Minibinder variants against an ArsR family transcriptional regulator

The binder covers a mostly helical surface of an ArsR family transcriptional regulator from the Terrabacteria group. Aromatic and aliphatic side chains from two separate stretches of the target sequence form this surface, with charged and polar residues around them. All structures and outcomes here are computed, and none has been checked by experiment.

Target sequence: MVSTGGHEDRLFAALANGTRREVLRLLREGGPQPVQALAAHFDMRRPSLSEHLRVLREAGLVSGERTGRQRIYRLEAFRLAEVREWLGPYERLWPERTCRSTCERTSDSPE

Starting minibinder, 93 residues: SSEQLIRSFWRTLGEIAGGHLGRDLIALGNAETEAEARRLARRITAVMPIALLVRFFRAFVRANARDNGERISDEQVDALVDEFERMIRDLAS

Structure prediction before any mutation:
Amino acid sequence: MVSTGGHEDRLFAALANGTRREVLRLLREGGPQPVQALAAHFDMRRPSLSEHLRVLREAGLVSGERTGRQRIYRLEAFRLAEVREWLGPYERLWPERTCRSTCERTSDSPE
Amino acid sequence: SSEQLIRSFWRTLGEIAGGHLGRDLIALGNAETEAEARRLARRITAVMPIALLVRFFRAFVRANARDNGERISDEQVDALVDEFERMIRDLAS
């Protein structure tokens, strides 16, 4: 059951921006990396990217650890998977799915 | 405009959701006729509670203002949320 409260709202708010979704993709595909490596993918000033990273960190979607003069950001994959889990039940109920695949699992919708 | 913001919300939620649900949400954000919008809204609200959509829209409005460096009062947020709720209930009726 999807829990009520600010956690889901904070996760949604963090994902509501396309730049932030692209940051998460880059971390998923490239692993932990410093802000300089992330910045190479965007045409924006460093304070703007840093603000996006702050929003993601506050939502728990990334963590940052200072290593010497650099801050290394990493994806918190389990937190991102939570988004799929609270939307997944609605996708499984979607009426466009055919019956062809519904007999394979007890949770499948006949539609 | 509030219409453009609402359409942006539908497309954004659809991108996050993905799959068949995501495609219908994006289609609602891009709907060009009232008949299409009503059909899609009925499909979406058949499985997603309107209260949940209203909660996410509120969060979206605040996030959008923050990302644009804009101050937005609670009164302004409430007005946009009320408009969204009236619209989705009308479309789904």

Binder helices 1 and 4 lie against target F12 and A16, while helices 2 and 3 and the following loop gather around target Y90 and W94. Each variant is made from, and compared with, the working design, meaning the best so far.

Note re F56L: predicted affinity for the target improves. On binder helix 4, leucine rests against target F12 and W86 just as phenylalanine does. Neighbouring binder R55 gains contact with target D9 and loses a hydrogen bond to the backbone of target G5. The smaller side chain may fit more easily against the two rings. F56L is carried forward.

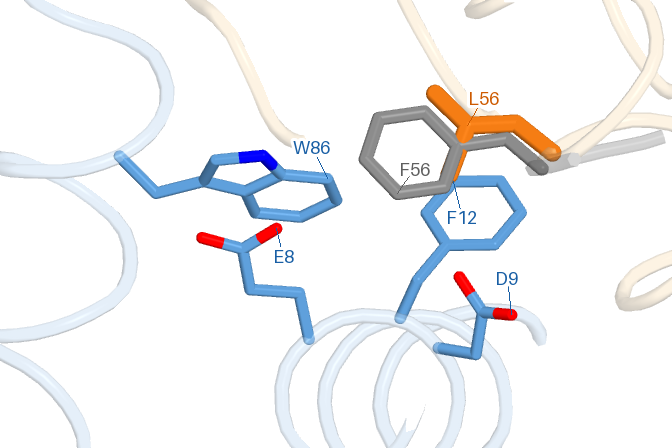
F56L with target E8, D9, F12 and W86, showing the old side chain in gray, the new one in orange and target residues in blue. Dashes in these pictures mark polar contacts in a single prediction; the discussion ignores those that don't recur across predictions.

R43Y with D67E is expected to weaken binding greatly. Binder position 43, on helix 3, still touches target W94. On helix 4, glutamate keeps the aspartate's hydrogen bond to target N17 and salt bridge to target R20, but no longer nestles against N17. The longer acid may fit poorly, though so small a contact change hardly explains the drop. Neither edit is kept.

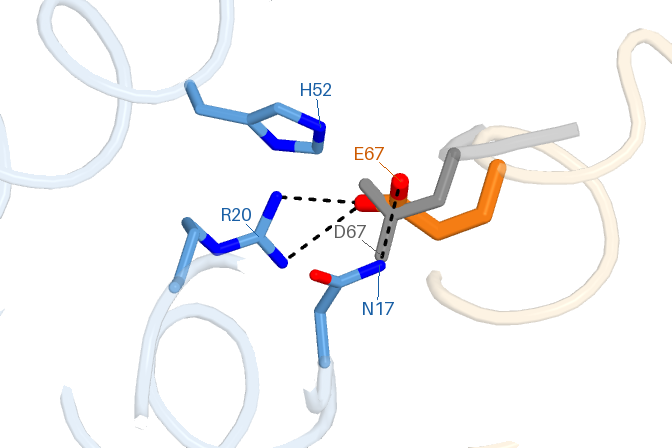
D67E with target N17, R20 and H52.

The E15Q variant is predicted to be about as good a binder as the working design. On helix 1, glutamine stays against target R21 and replaces the salt bridge with a hydrogen bond, suggesting that the charge is dispensable. The working design keeps E15.

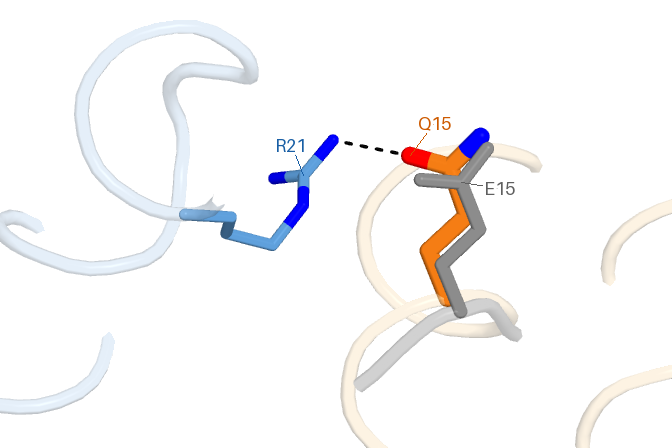
E15Q with target R21.

If A59V and F60Y are applied to the binder, modelled binding goes up. Both sit on helix 4. Valine settles against target D9, F12 and A13, which alanine only grazes, while tyrosine keeps the old ring's contact with target A16 and loses the one with F12. Either edit could be responsible, and both join the working design.

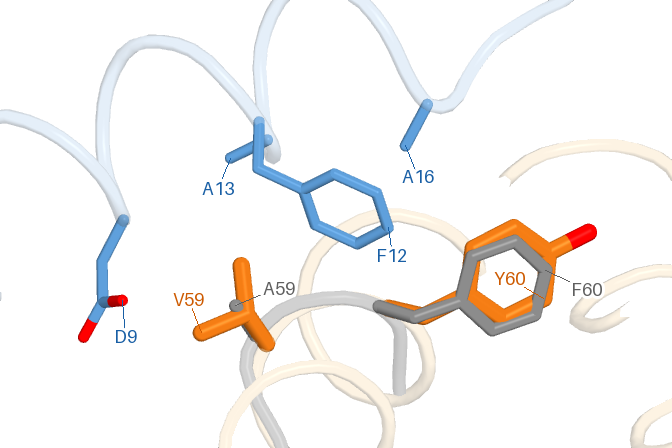
A59V and F60Y with target D9, F12, A13 and A16.

Given E15K and I16F, the binder is predicted to bind the target worse. On helix 1, lysine turns the salt bridge with target R21 into a meeting of positive charges. Phenylalanine keeps isoleucine's contacts with target F12 and L15 and also reaches L11, V83, W86 and L87. Repulsion, crowding or both may outweigh that wider reach. The pair is dropped.

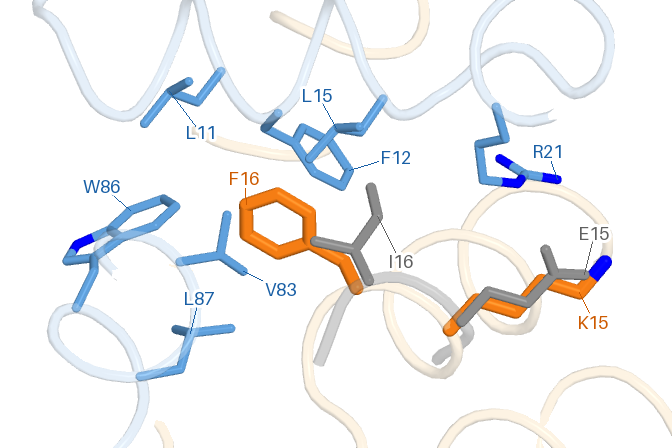
I16F and E15K with target L11, F12, L15, R21, V83, W86 and L87.

Following G22D and D67Y, computed binding is far weaker. Beforehand, binder G22 on helix 2 just brushes target E91, and binder D67 bonds with target N17 and R20. The variant cannot be placed reliably, so its contacts are unknown. Tyrosine cannot supply the salt bridge, and an aspartate near target E91 might be repelled. Both edits are discarded.

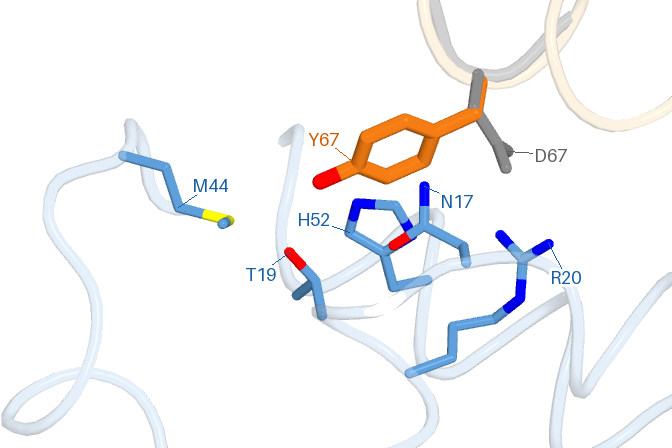
D67Y, laid onto the earlier design's pose, with target N17, T19, R20, M44 and H52.

Note re F9V with I16V: predicted affinity stays about as it is. On binder helix 1, position 9 loses its hold on target F12, while V16 still meets target F12 and L15. Binder T12 now touches F12 too, perhaps offsetting the missing ring. The working design is unchanged.

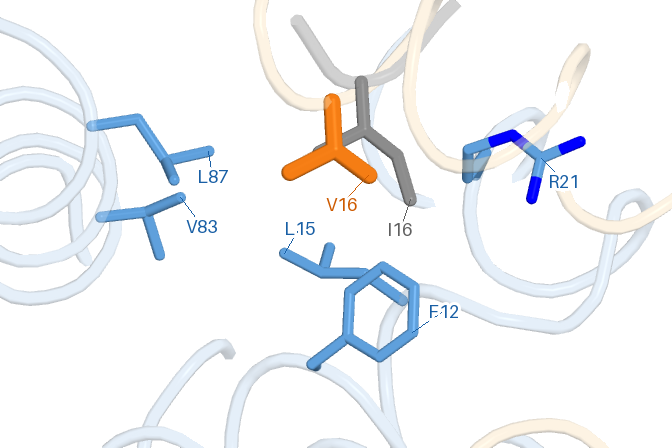
I16V with target F12, L15, R21, V83 and L87.

T12N with D24H is expected to improve binding. On helix 1, asparagine keeps threonine's contact with target A16 and adds a hydrogen bond to target R21, whose guanidinium suits an amide oxygen. On helix 2, histidine lies against target W94, as aspartate does. Binder I16 gains target A16, while binder E15 loses its salt bridge and binder L21 and D67 lose some packing. The new hydrogen bond is a plausible cause, but it is not tested alone. Both edits are carried forward.

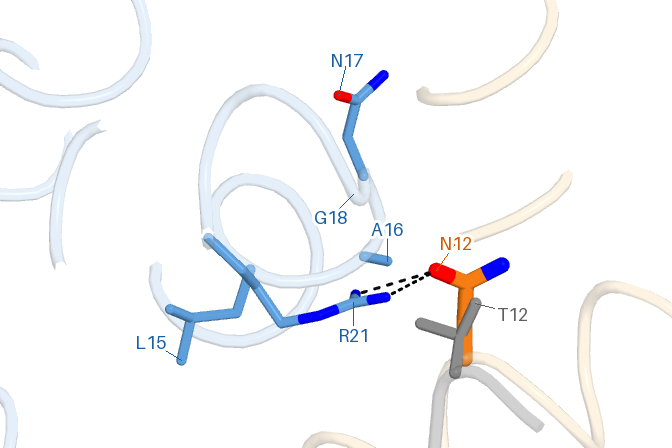
T12N with target L15, A16, N17, G18 and R21.

The V59S variant is modelled as roughly the equal of the working design. Serine only skims target D9 and A13 and leaves F12, while binder R55 picks up contact with target D9. Valine's packing thus seems optional, hinting that F60Y matters more in their shared gain. Binder V59 stays.

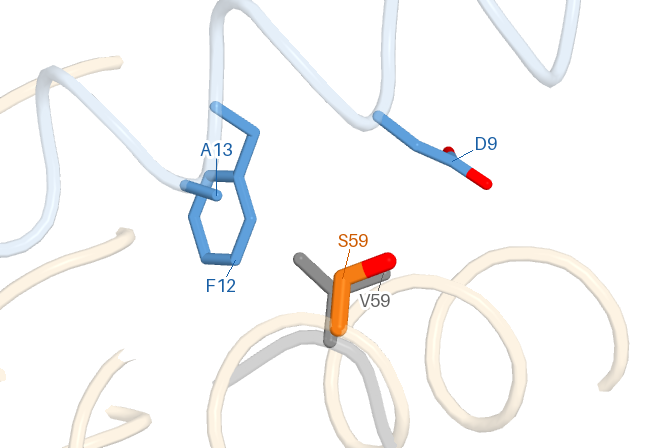
V59S with target D9, F12 and A13.

If L56F and D67H are applied, predicted binding falls sharply. Phenylalanine touches target F12 but loses W86. Histidine sits loosely by target N17, R20 and H52, without the aspartate's hydrogen bond or salt bridge. Losing those bonds probably hurts, although the variant also undoes a favorable edit. It is set aside.

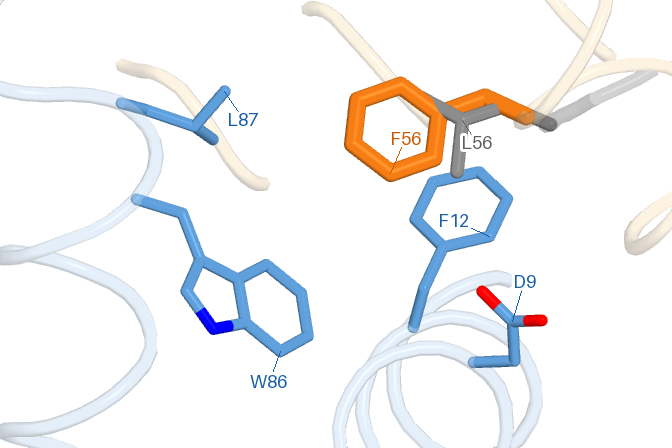
L56F with target D9, F12, W86 and L87.

Given N12W and L56I, the binder is expected to bind much worse. Tryptophan spreads over target F12, L15, A16 and R21, trading the hydrogen bond to R21 for one to the L15 backbone. Isoleucine retains target F12 and W86. The binder shifts, and its F9 and L13 both leave target F12, so the bulky indole may be displacing helix 1. Neither edit is retained.

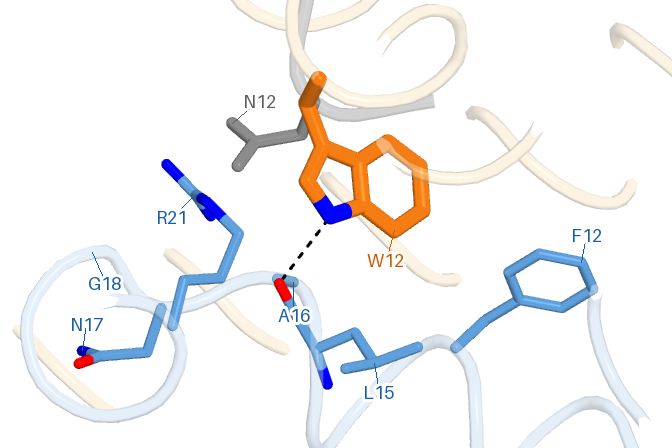
N12W with target F12, L15, A16 and R21.

Following H24G and L80D, modelled binding is about as strong as before. Glycine gives up most of histidine's contact with target W94, and binder position 80, on helix 5, has no lasting target contact in either form. Binder L21 swaps its backbone hydrogen bond to target E91 for packing, and binder R55 engages target G5. The histidine appears to contribute little. The working design stands.

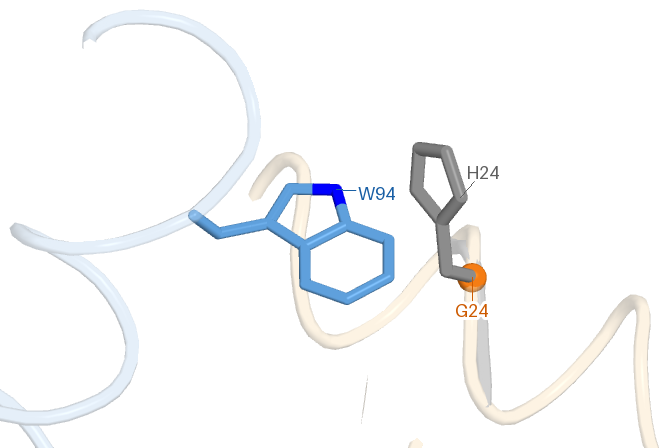
H24G with target W94, the old binder laid onto the new pose.

Note re F9D with I16M: predicted affinity weakens greatly. Aspartate loses the ring's contact with target F12, while methionine keeps target F12, L15 and A16. The binder moves, gaining contacts at target T98, C99 and T102 as its own N12, L13 and L21 let go of target A16, F12 and Y90, respectively. An acid beside this hydrophobic patch may unsettle helix 1. The edits are dropped.

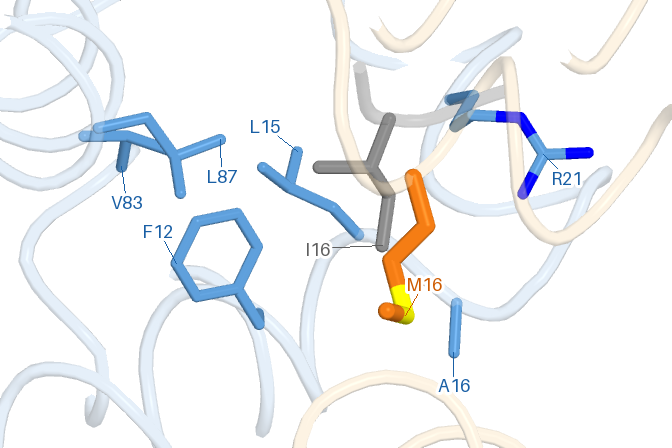
I16M with target F12, L15, A16, R21, V83 and L87.

L13K with L52I is expected to weaken binding severely. In the working design, L13 on helix 1 meets target F12, and L52 on helix 4 meets target Y90. The variant has no dependable pose to compare. Burying lysine's charge could be costly, and branched isoleucine may suit the helix less well, but the effects cannot be separated. Neither is kept.

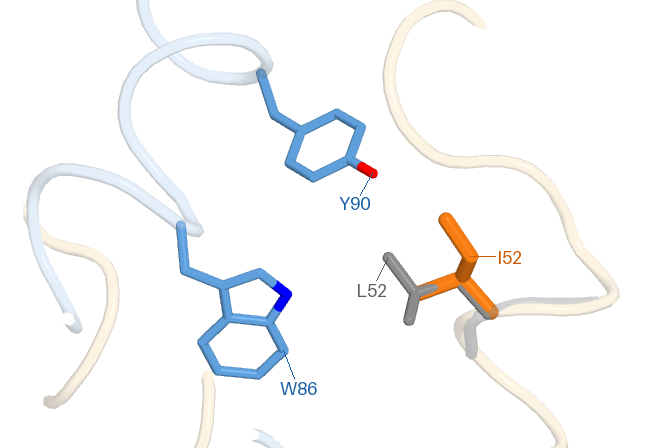
L52I, laid onto the earlier design's pose, with target W86 and Y90.

The variant with V47Y and L56F is predicted to be a worse binder than the working design. On helix 3, tyrosine keeps valine's contacts with target L93 and W94 and adds P95. Phenylalanine still meets target F12 and W86. The contacts do not explain the decline, though it agrees with the earlier preference for leucine at binder position 56. Both edits are left behind.

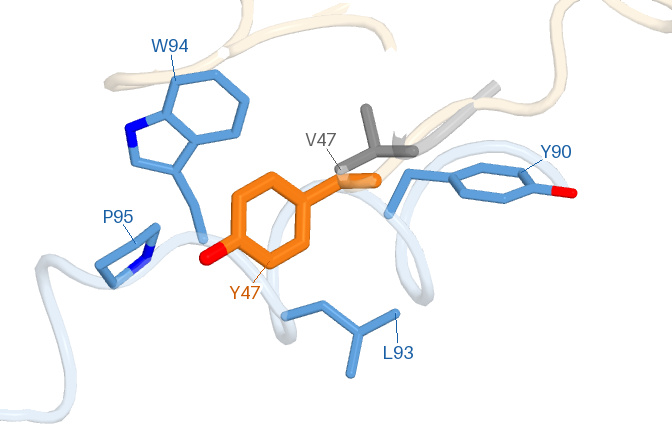
V47Y with target Y90, L93, W94 and P95.

If F9E and I16M are applied, computed binding goes down. Glutamate loses target F12, and methionine keeps target F12 and L15 while exchanging A16 for L87. Binder N12 and L13 again come off target A16 and F12. The penalty is smaller than for F9D with the same methionine, possibly because glutamate suits a helix better than aspartate. The pair is not adopted.

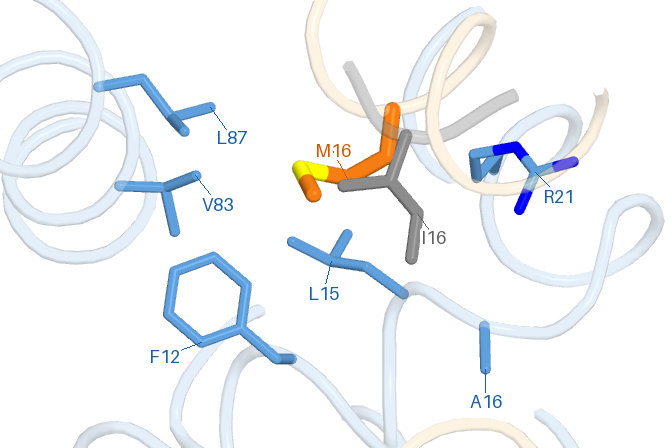
I16M beside target F12, L15, A16, R21, V83 and L87.

Given A17I and L56F, the binder is predicted to bind much as before. On helix 1, isoleucine presses against target L87 and E91, where alanine scarcely reaches L87. Phenylalanine retains target F12 and W86. Elsewhere, binder H20 gains target C99 and C103, and binder P49 leaves target Y90. The added packing may offset a cost of L56F. Neither edit is carried forward.

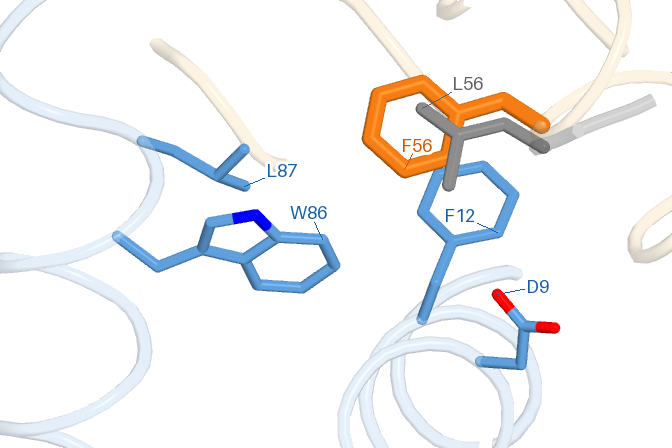
L56F beside target D9, F12, W86 and L87.

The best design overall carries T12N, D24H, F56L, A59V and F60Y, and it is predicted to bind far better than the start, through a confidently modelled interface.

Final sequence: SSEQLIRSFWRNLGEIAGGHLGRHLIALGNAETEAEARRLARRITAVMPIALLVRLFRVYVRANARDNGERISDEQVDALVDEFERMIRDLAS

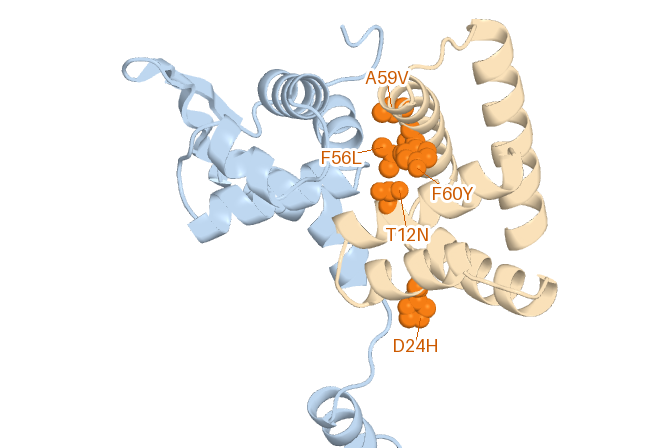
The final complex, with the target pale blue, the binder pale orange and side chains that differ from the start as orange spheres.

The predictions favor a hydrophobic cradle for target F12, built from binder F9, L13, I16, L56, V59 and Y60. Leucine is preferred to phenylalanine at 56 when that edit stands alone, while serine at 59 and paired valines at 9 and 16 are tolerated. A second group, including binder L21, I44, V47, M48, P49 and L52, covers target Y90, L93 and W94 with nonpolar side chains, though most of these positions are untested.

At the polar rim, the favored design has binder N12 hydrogen bonding to target R21 and binder D67 engaging target N17 and R20. Every variant replacing D67 fares far worse, always alongside another edit. Binder position 15 accepts glutamate or glutamine. Judging from paired edits, the predictions also argue against acids at binder position 9, lysine at 13 or 15, and tryptophan at 12 or phenylalanine at 16. Larger side chains can touch more of this target without improving predicted binding.